Researcher: The target is the probable chemoreceptor glutamine deamidase CheD from Acetobacter: MLDADTILVTQGEMCISADPKIIIRTLVGSCIAACMFDSEAKIGGMNHFLLPDGSGISAASRLSYGFHAMECLINGLVKQGARKSNLCCKLFGGANIRSSLGDIGTRNAQFATDFLNSEGIPCVGASLGGDRGRKIRFWPVIGKAQQFMICDDFLLNHELETAKKDLLRRQNSAVQEVEFF

The starting nanobody, numbered sequentially like the target, is: DVQLVESGGGLVQPGGSLRLSCAASGFTFSNYIMGWFRQAPGKEREFIGAIGAKTSFTYYADSEQGRFTISRDNSKNTLYLQMNSLRPEDTAVYYCAKLSPPRHSDESDEELFYWGQGTLVTVSS

Predicted starting complex, target first:
């Protein structure tokens, strides 16, 4: 059940908040969710981005999304009172859901990790790779994150349409809870 | 109008180095992610790497072997490509590109990029 204090972030979106009641949530498969926060300023944010390896879009165009997503998150946090030197980040996603797509999730995870290293932003928690999707909840003010693992059938059905709601009813999804502080 | 003018190409011996420049005008250079591409004869245009607008982060194509370095000077509206340990297979026309902010819908890759005229690099003894 969503309430007014829970905000969904999807591909290409970003949310920043200093309100201790706000919880930011997302769903990632091969995409990356970067949860960035300044615990001294009590502000944080989440983005969600994908670097797809698909036909019809050049690699440079896809990389623009990743550059833009990460730069906007940092700049948005700093504009709202964070100090870049105080930022920490938690990374989630980068799964390889379909073998026919190669290592797209792994490459997305490597991009995000390399970006944080280059910018001197500590990655203080991560759950990257694997073959399952993740539901993420993030408390931006305290930097807390929770992760729920889900099965591949759920991700495929989520992307394909509402007609797949019955797969959730069958309860074939495996949920693995991990809490990151 | 957006204009990107590459320079610094030429003939160089194997093992040599070359620095390409790209002079940009017609847009606020510091707001845009910039990139380098190349096109060898008879081949499709190949992505080399890109550099962030607001950060110093650089990203290189998987095929890149660490011999090239991308940098920028926002005070001079100039993008650079330093190429070291050059090989005959690096012979190509090198292109500077302005990468547009992310867009949705049916826009083509050409609308997402503005290209320079290119500068020829020939690596031969």
């Amino acid at each position: 059940m969503l309430d007014a204090d829970t905000i969904l972030v999807t591909q290409g979106e970003m949310c920043i908040s200093a309100d201790p009641k706000i919880i930011i949530r997302t769903l990632v498969g091969s995409c990356i969710a970067a949860c960035m926060f300044d615990s001294e300023a009590k502000i944080g944010g989440m983005n969600h981005f994908l670097l797809p390896d698909g036909s019809g879009i050049s690699a440079a165009s896809r990389l623009s999304y990743g550059f833009h997503a990460m730069e906007c998150l940092i700049n948005g946090l700093v504009k709202q009172g964070a100090r870049k030197s105080n930022l920490c980040c938690k990374l989630f996603g980068g799964a390889n859901i379909r073998s026919s797509l190669g290592d797209i999730g792994t490459r997305n995870a490597q991009f995000a990790t390399d970006f944080l290293n280059s910018e001197g932003i500590p990655c203080v928690g991560a759950s990257l790779g694997g073959d399952r999707g993740r539901k993420i909840r993030f408390w931006p003010v305290i930097g807390k994150a929770q992760q729920f693992m889900i099965c591949d059938d759920f991700l495929l059905n989520h992307e394909l349409e509402t007609a797949k709601k019955d797969l959730l009813r069958r309860q074939n999804s495996a949920v693995q809870e991990v809490e990151f502080f | 109008d957006v204009q990107l003018v590459e320079s610094g190409g030429g003939l160089v011996q194997p093992g040599g180095s070359l620095r390409l420049s790209c002079a940009a005008s017609g847009f606020t250079f510091s707001n845009y992610i910039m990139g380098w591409f190349r096109q060898a004869p008879g081949k499709e245009r190949e992505f080399i790497g890109a550099i962030g607008a607001k950060t110093s982060f650089t990203y290189y194509a998987d095929s890149e072997q660490g011999r090239f370095t991308i940098s920028r000077d926002n005070s001079k509206n100039t993008l650079y490509l330093q190429m070291n340990s050059l090989r005959p297979e690096d012979t190509a026309v090198y292109y500077c590109a302005k990468l547009s902010p992310p867009r949705h819908s049916d826009e083509s890759d050409e609308e997402l990029f503005y290209w320079g005229q290119g500068t020829l690099v020939t690596v031969s003894s």

Modeller: All structures and binding outcomes here are computed predictions, not laboratory measurements.

Researcher: The first design puts asparagine in place of both Thr55 in the binder's CDR2 and Phe113 in its CDR3. Thr55 hydrogen-bonds to target Glu71 and touches Phe115 and Glu119, while Phe113 rests on target Ala60 and Ser61. What happens?

Modeller: Predicted affinity is far lower, and no reliable binding arrangement emerges. Asparagine may pack poorly at either site, but the two effects cannot be separated. The start remains the parent sequence.

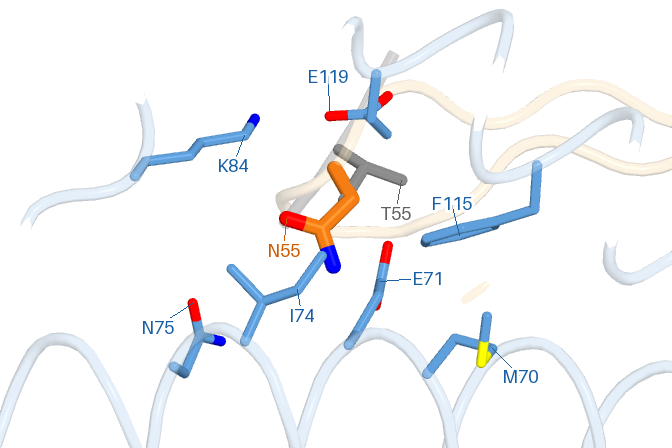
Asparagine in place of Thr55, overlaid on the parent pose near target Glu71, Phe115 and Glu119, with the old side chain gray, the new one orange and target residues blue. The close-ups each come from a single predicted structure, whose polar contacts are dashed; only those that persist from model to model count as bonds in the text.

Researcher: What about threonine in place of Ala53, whose backbone bonds to target Glu71, with tyrosine in place of Phe113, over target Ala60 and Ser61?

Modeller: That pair is computed to be unfavorable, and the binder's placement becomes uncertain. Both replacements add bulk and a hydroxyl, which one or both sites may not accommodate.

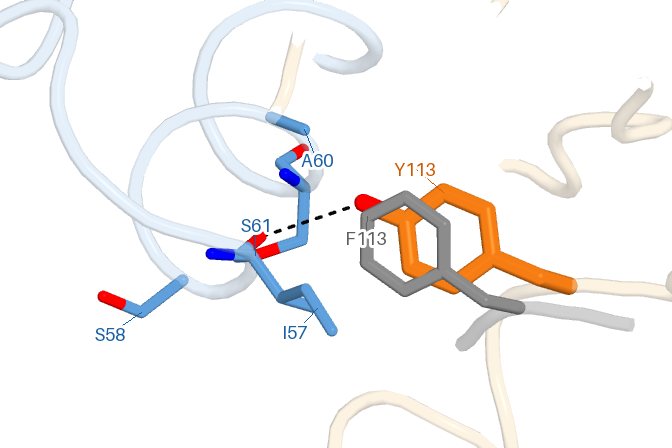
Tyrosine in place of Phe113, near target Ala60 and Ser61.

Researcher: In CDR3, take asparagine in place of Leu99 and glycine in place of Asp106. Leu99 only grazes target Ala60 and Ser64, and Asp106 has no consistent partner.

Modeller: This is predicted to be beneficial and becomes the parent sequence. The binder shifts: Asn99 hydrogen-bonds to target Ser64, and the backbones of binder His104, Gly106 and Glu107 bond to target Tyr65. Some contacts go, including binder Asp62's salt bridge to target Arg107. Glycine may let the loop bend around Tyr65, though this design alone cannot assign the credit.

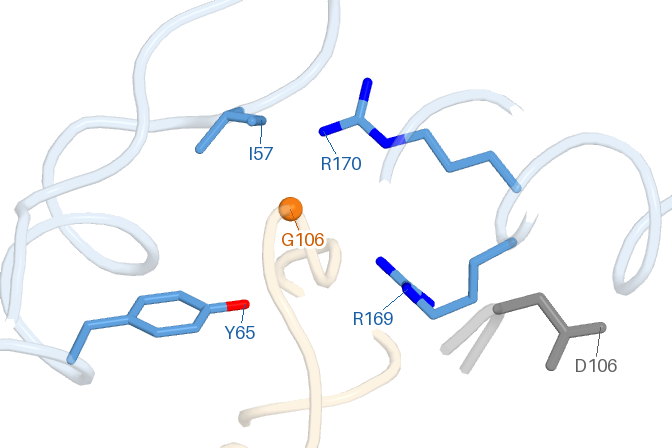
Glycine in place of Asp106, with the old binder overlaid on the new pose, near target Ile57 and Tyr65.

Researcher: Next is glycine in place of Leu112, which lies against target Ser61 and Tyr65, plus tyrosine in place of Phe113, on target Ala60.

Modeller: The design is predicted to be strongly deleterious, with no dependable model of the complex. Losing leucine could remove support for CDR3, and tyrosine's hydroxyl could add a separate cost.

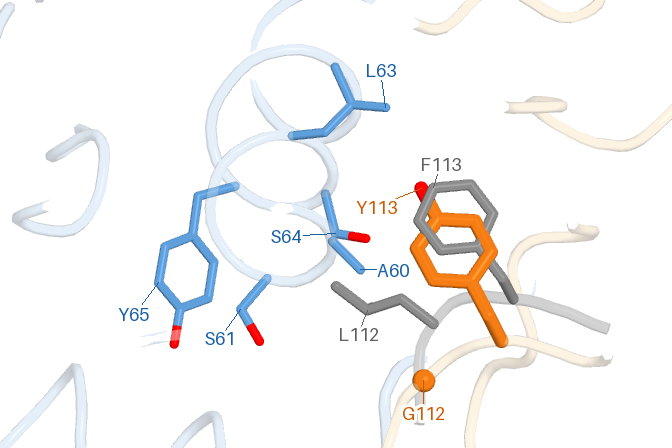
Glycine in place of Leu112 and tyrosine in place of Phe113, near target Ala60, Ser61 and Tyr65.

Researcher: How does asparagine in place of Phe57 fare with histidine in place of Phe113? Phe57, in CDR2, contacts target Phe67, Phe111, Phe115 and Ser118, and Phe113 meets target Ala60.

Modeller: Predicted affinity is much lower, and the new contacts cannot be trusted. Both replacements put polar groups against nonpolar surface, which probably suits the target's three clustered phenylalanines poorly, although neither is tested alone.

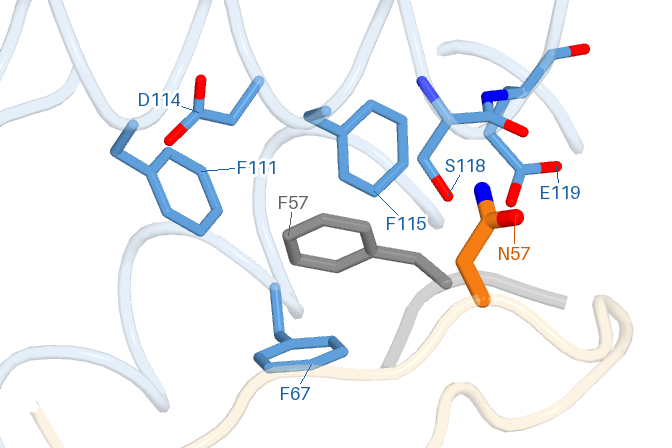
Asparagine in place of Phe57, overlaid on the parent pose near target Phe67, Phe111 and Phe115.

Researcher: And just glycine in place of Thr55, the residue that bonds to target Glu71 and touches Phe115 and Glu119?

Modeller: It is computed to be unfavorable. Gly55 holds no lasting contact, and binder Ser56 and Phe57 lose their backbone bonds to target Glu119. A few contacts form elsewhere without making up the loss. Threonine seems to supply a hydroxyl for Glu71 while steadying the neighboring backbone.

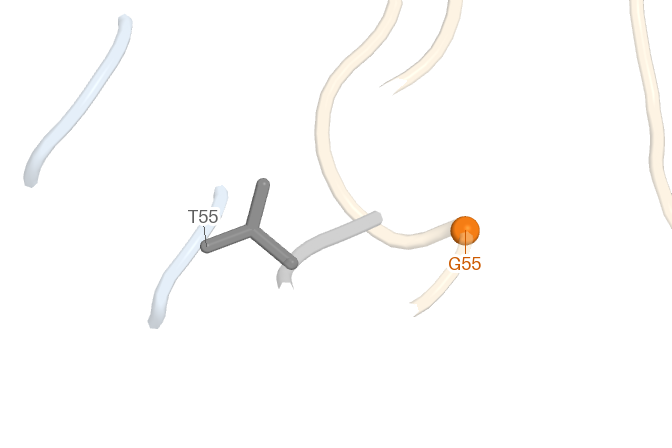
Glycine in place of Thr55, with the old binder overlaid on the new pose.

Researcher: Consider alanine in place of Lys54 and glutamate in place of Asp109. Lys54 touches target Asn75 and bonds to Glu71 through its backbone; Asp109, in CDR3, hydrogen-bonds to target Ser58 and Ser61.

Modeller: Here predicted affinity is lower. Ala54 keeps the backbone bond but no longer reaches Asn75. Glu109 still bonds to Ser58 and touches target Ala60, but gives up Ser61, perhaps because it is too long. Either loss could matter.

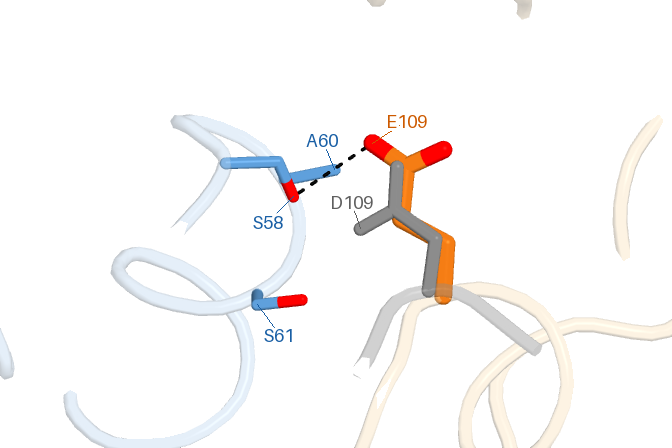
Glutamate in place of Asp109, near target Ser58, Ala60 and Ser61.

Researcher: What of serine in place of Lys54, beside target Glu71 and Asn75, with isoleucine in place of Asn99, which bonds to target Ser64?

Modeller: The combination is predicted to be neutral, so the parent sequence stays. Ser54 keeps the backbone bond and adds a hydrogen bond to Asn75, while Ile99 only brushes Ser64. The effects may cancel, or both may be small.

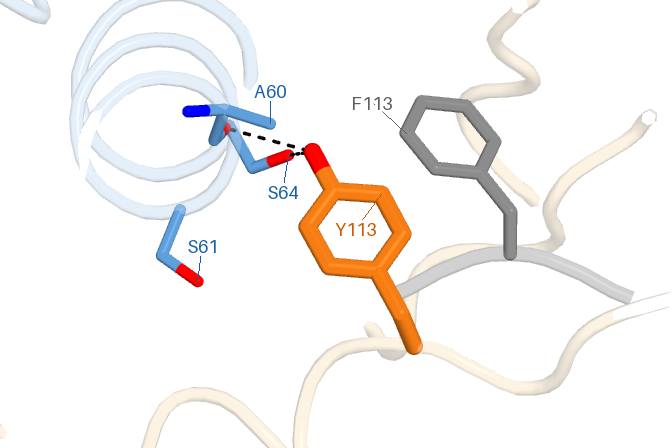
Tyrosine in place of Phe113, near target Ala60, Ser61 and Ser64, as in the design discussed next.



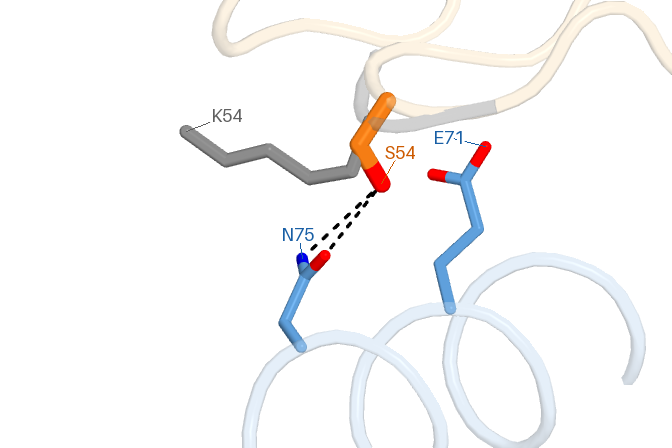
Serine in place of Lys54, near target Glu71 and Asn75.

Researcher: Just before that one in the series, from the same parent sequence, comes leucine in place of Pro102, which contacts target Tyr65 and His68, with tyrosine in place of Phe113, on target Ala60.

Modeller: It is computed to be highly unfavorable, without a credible bound structure. Proline may hold CDR3 in shape, but tyrosine at 113 recurs in unfavorable designs, so either could be responsible.

Researcher: Suppose lysine goes in place of both Thr55, a partner of target Glu71, and Phe57, which covers the target's phenylalanine cluster.

Modeller: Predicted affinity is far lower, and the binder finds no settled position. Although target Glu71 and Glu119 are nearby, flexible positive side chains apparently cannot substitute for a short hydrogen bond and aromatic packing.

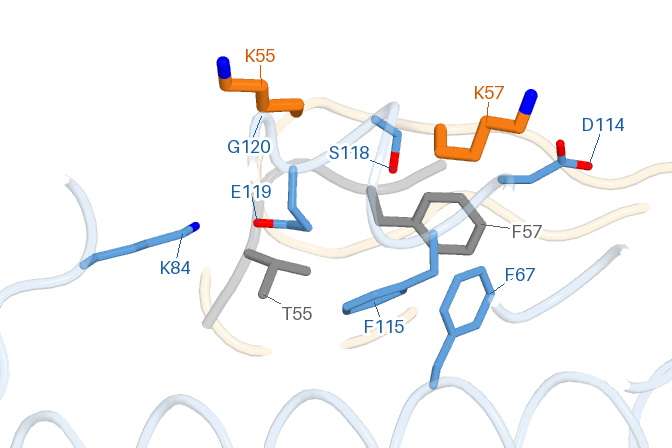
Lysine in place of Thr55 and Phe57, near target Phe67, Phe115 and Glu119.

Researcher: What does isoleucine in place of Glu107 do? That CDR3 glutamate lies against target Tyr65 and bonds to it through backbone and side chain.

Modeller: This single replacement is predicted to be severely deleterious, leaving the interface unresolved. A branched hydrocarbon cannot make glutamate's polar interactions and may distort the turn around Tyr65.

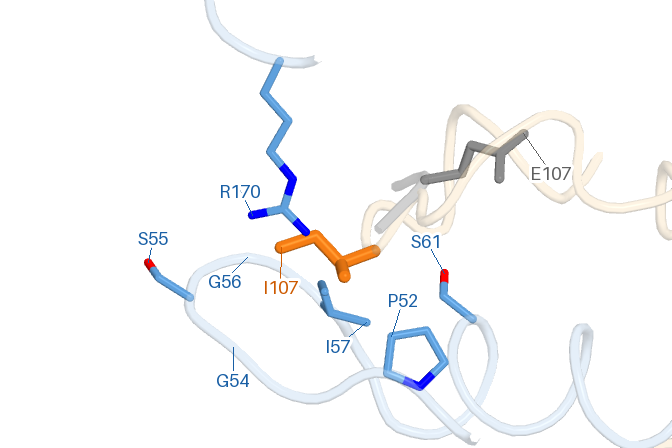
Isoleucine in place of Glu107, overlaid on the parent pose near target Ile57, Ser61 and Arg170.

Researcher: And tyrosine in place of Ser105, which scarcely reaches target Gln11, Pro52 and Tyr65?

Modeller: Predicted affinity is higher, making this the parent sequence. Tyr105 settles against target Gln11, Leu50 and Pro52, though binder Ala50 loses contact with target Phe67. The ring probably covers a partly nonpolar patch that serine is too small to use.

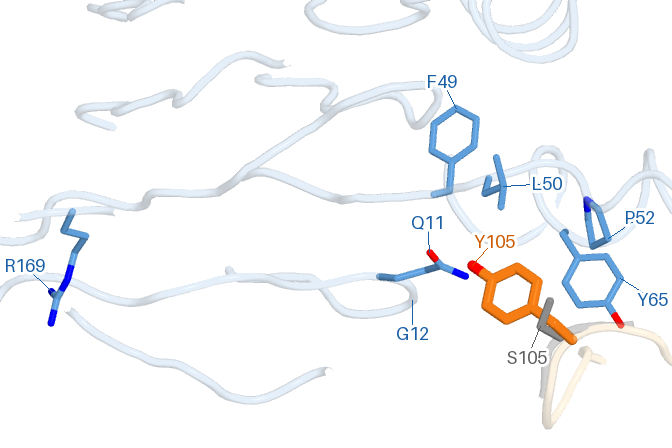
Tyrosine in place of Ser105, near target Gln11, Leu50 and Pro52.

Researcher: Now take isoleucine in place of Asn99 by itself. In this parent sequence, Asn99 hydrogen-bonds to target Ser64 and His68.

Modeller: It is predicted to be neutral and is not carried forward. Ile99 only skims those residues, while binder Phe113 gains contact with target Ser61. The asparagine's bonds seem to add little, perhaps because they merely replace bonds to water. That points to Gly106 as the likelier source of the earlier gain.

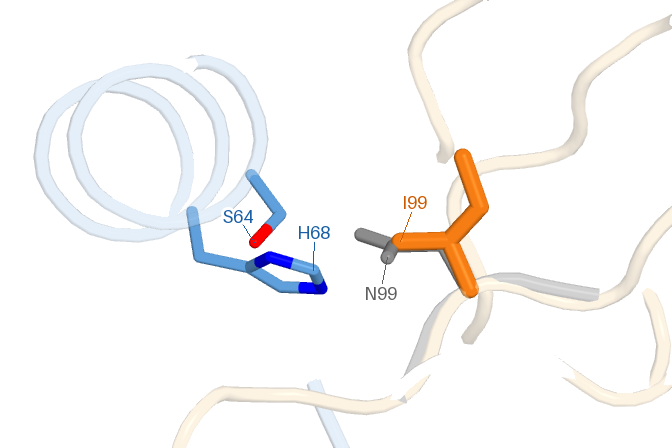
Isoleucine in place of Asn99, with the old binder overlaid on the new pose, near target Ser64 and His68.

Researcher: Another design has isoleucine in place of Gly52, which lightly touches target Phe67 and Glu71, and serine in place of Tyr105, on target Gln11, Leu50 and Pro52.

Modeller: That is computed to be very unfavorable, and no convincing complex forms. Serine at 105 simply restores the previous parent sequence, which has a defined interface, so Ile52 is implicated. It probably crowds CDR2 where the loop approaches the target.

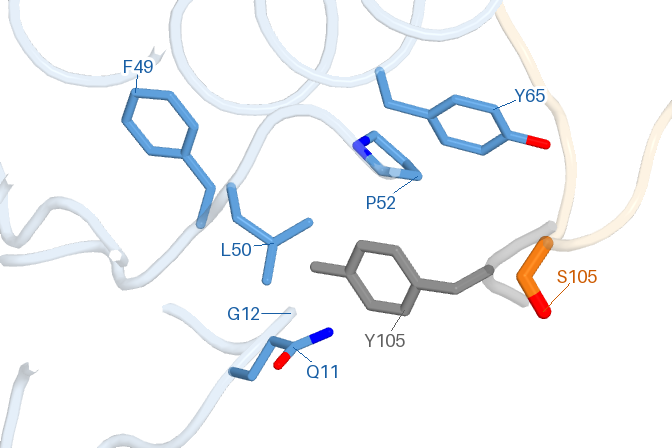
Serine in place of Tyr105, near target Gln11, Leu50 and Pro52.

Researcher: How about tyrosine in place of Thr58, which has no regular target contact, with serine in place of Pro101, which leans on target His68?

Modeller: Together they are predicted to be strongly deleterious, with contacts too uncertain to explain why. Serine might loosen CDR3, or tyrosine might disturb CDR2.

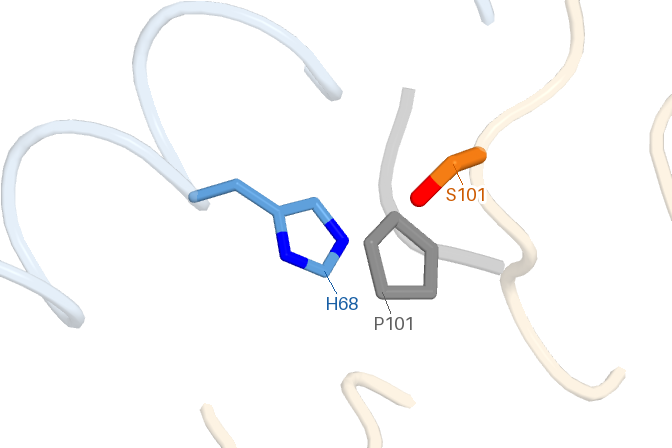
Serine in place of Pro101, overlaid on the parent pose near target His68.

Researcher: What follows from phenylalanine in place of Lys54, beside target Glu71 and Asn75, with isoleucine in place of Asn99, the partner of target Ser64 and His68?

Modeller: The design is computed to be favorable, and both replacements are kept. Phe54 retains the backbone bond to Glu71 and lies against both Glu71 and Asn75, while Ile99 makes only glancing contact. Since Ile99 alone is neutral, the gain probably comes from the ring covering more of the target helix.

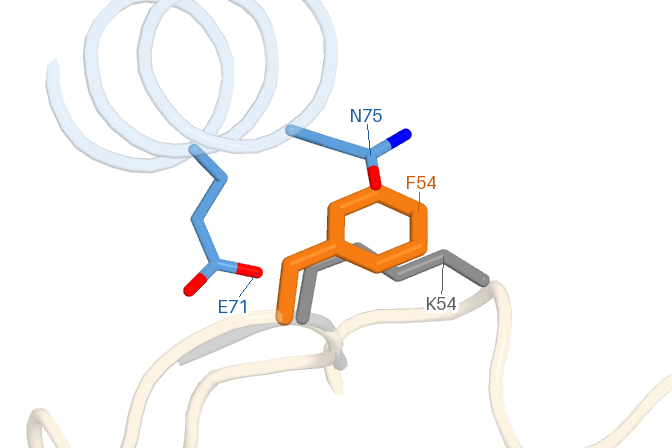
Phenylalanine in place of Lys54, near target Glu71 and Asn75.

Researcher: Which design is best overall?

Modeller: That last one, carrying Phe54, Ile99, Tyr105 and Gly106. Its interface is confidently modelled, and its predicted affinity is far higher than the start's: DVQLVESGGGLVQPGGSLRLSCAASGFTFSNYIMGWFRQAPGKEREFIGAIGAFTSFTYYADSEQGRFTISRDNSKNTLYLQMNSLRPEDTAVYYCAKISPPRHYGESDEELFYWGQGTLVTVSS

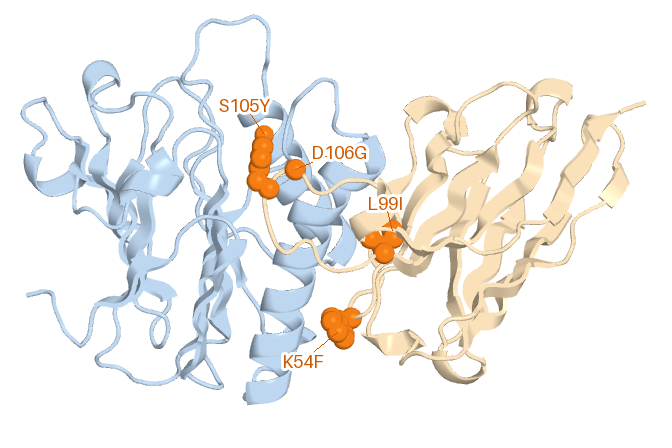
The whole final complex, with the target pale blue, the binder pale orange and side chains that differ from the start as orange spheres.

Researcher: So what does this target want from a binder?

Modeller: In CDR2, the predictions favor backbone bonds from positions 53 to 55 to target Glu71, threonine at 55, and phenylalanine at 54 over target Asn75. They also favor keeping glycine at 52 and phenylalanine at 57, against target Phe67, Phe111 and Phe115.

In CDR3, they favor tyrosine at 105 on target Leu50 and Pro52, followed by glycine and glutamate, whose backbones bond to target Tyr65. Position 99 accepts asparagine or isoleucine. Binder Pro101, Pro102, Asp109, Leu112 and Phe113 look worth keeping along the target stretch from Ser58 to His68, although, like Phe57, they are changed only in pairs.

The predictions argue against bulk at 52, glycine at 55 and isoleucine at 107, and, less certainly, against more polar side chains at 57 or 113.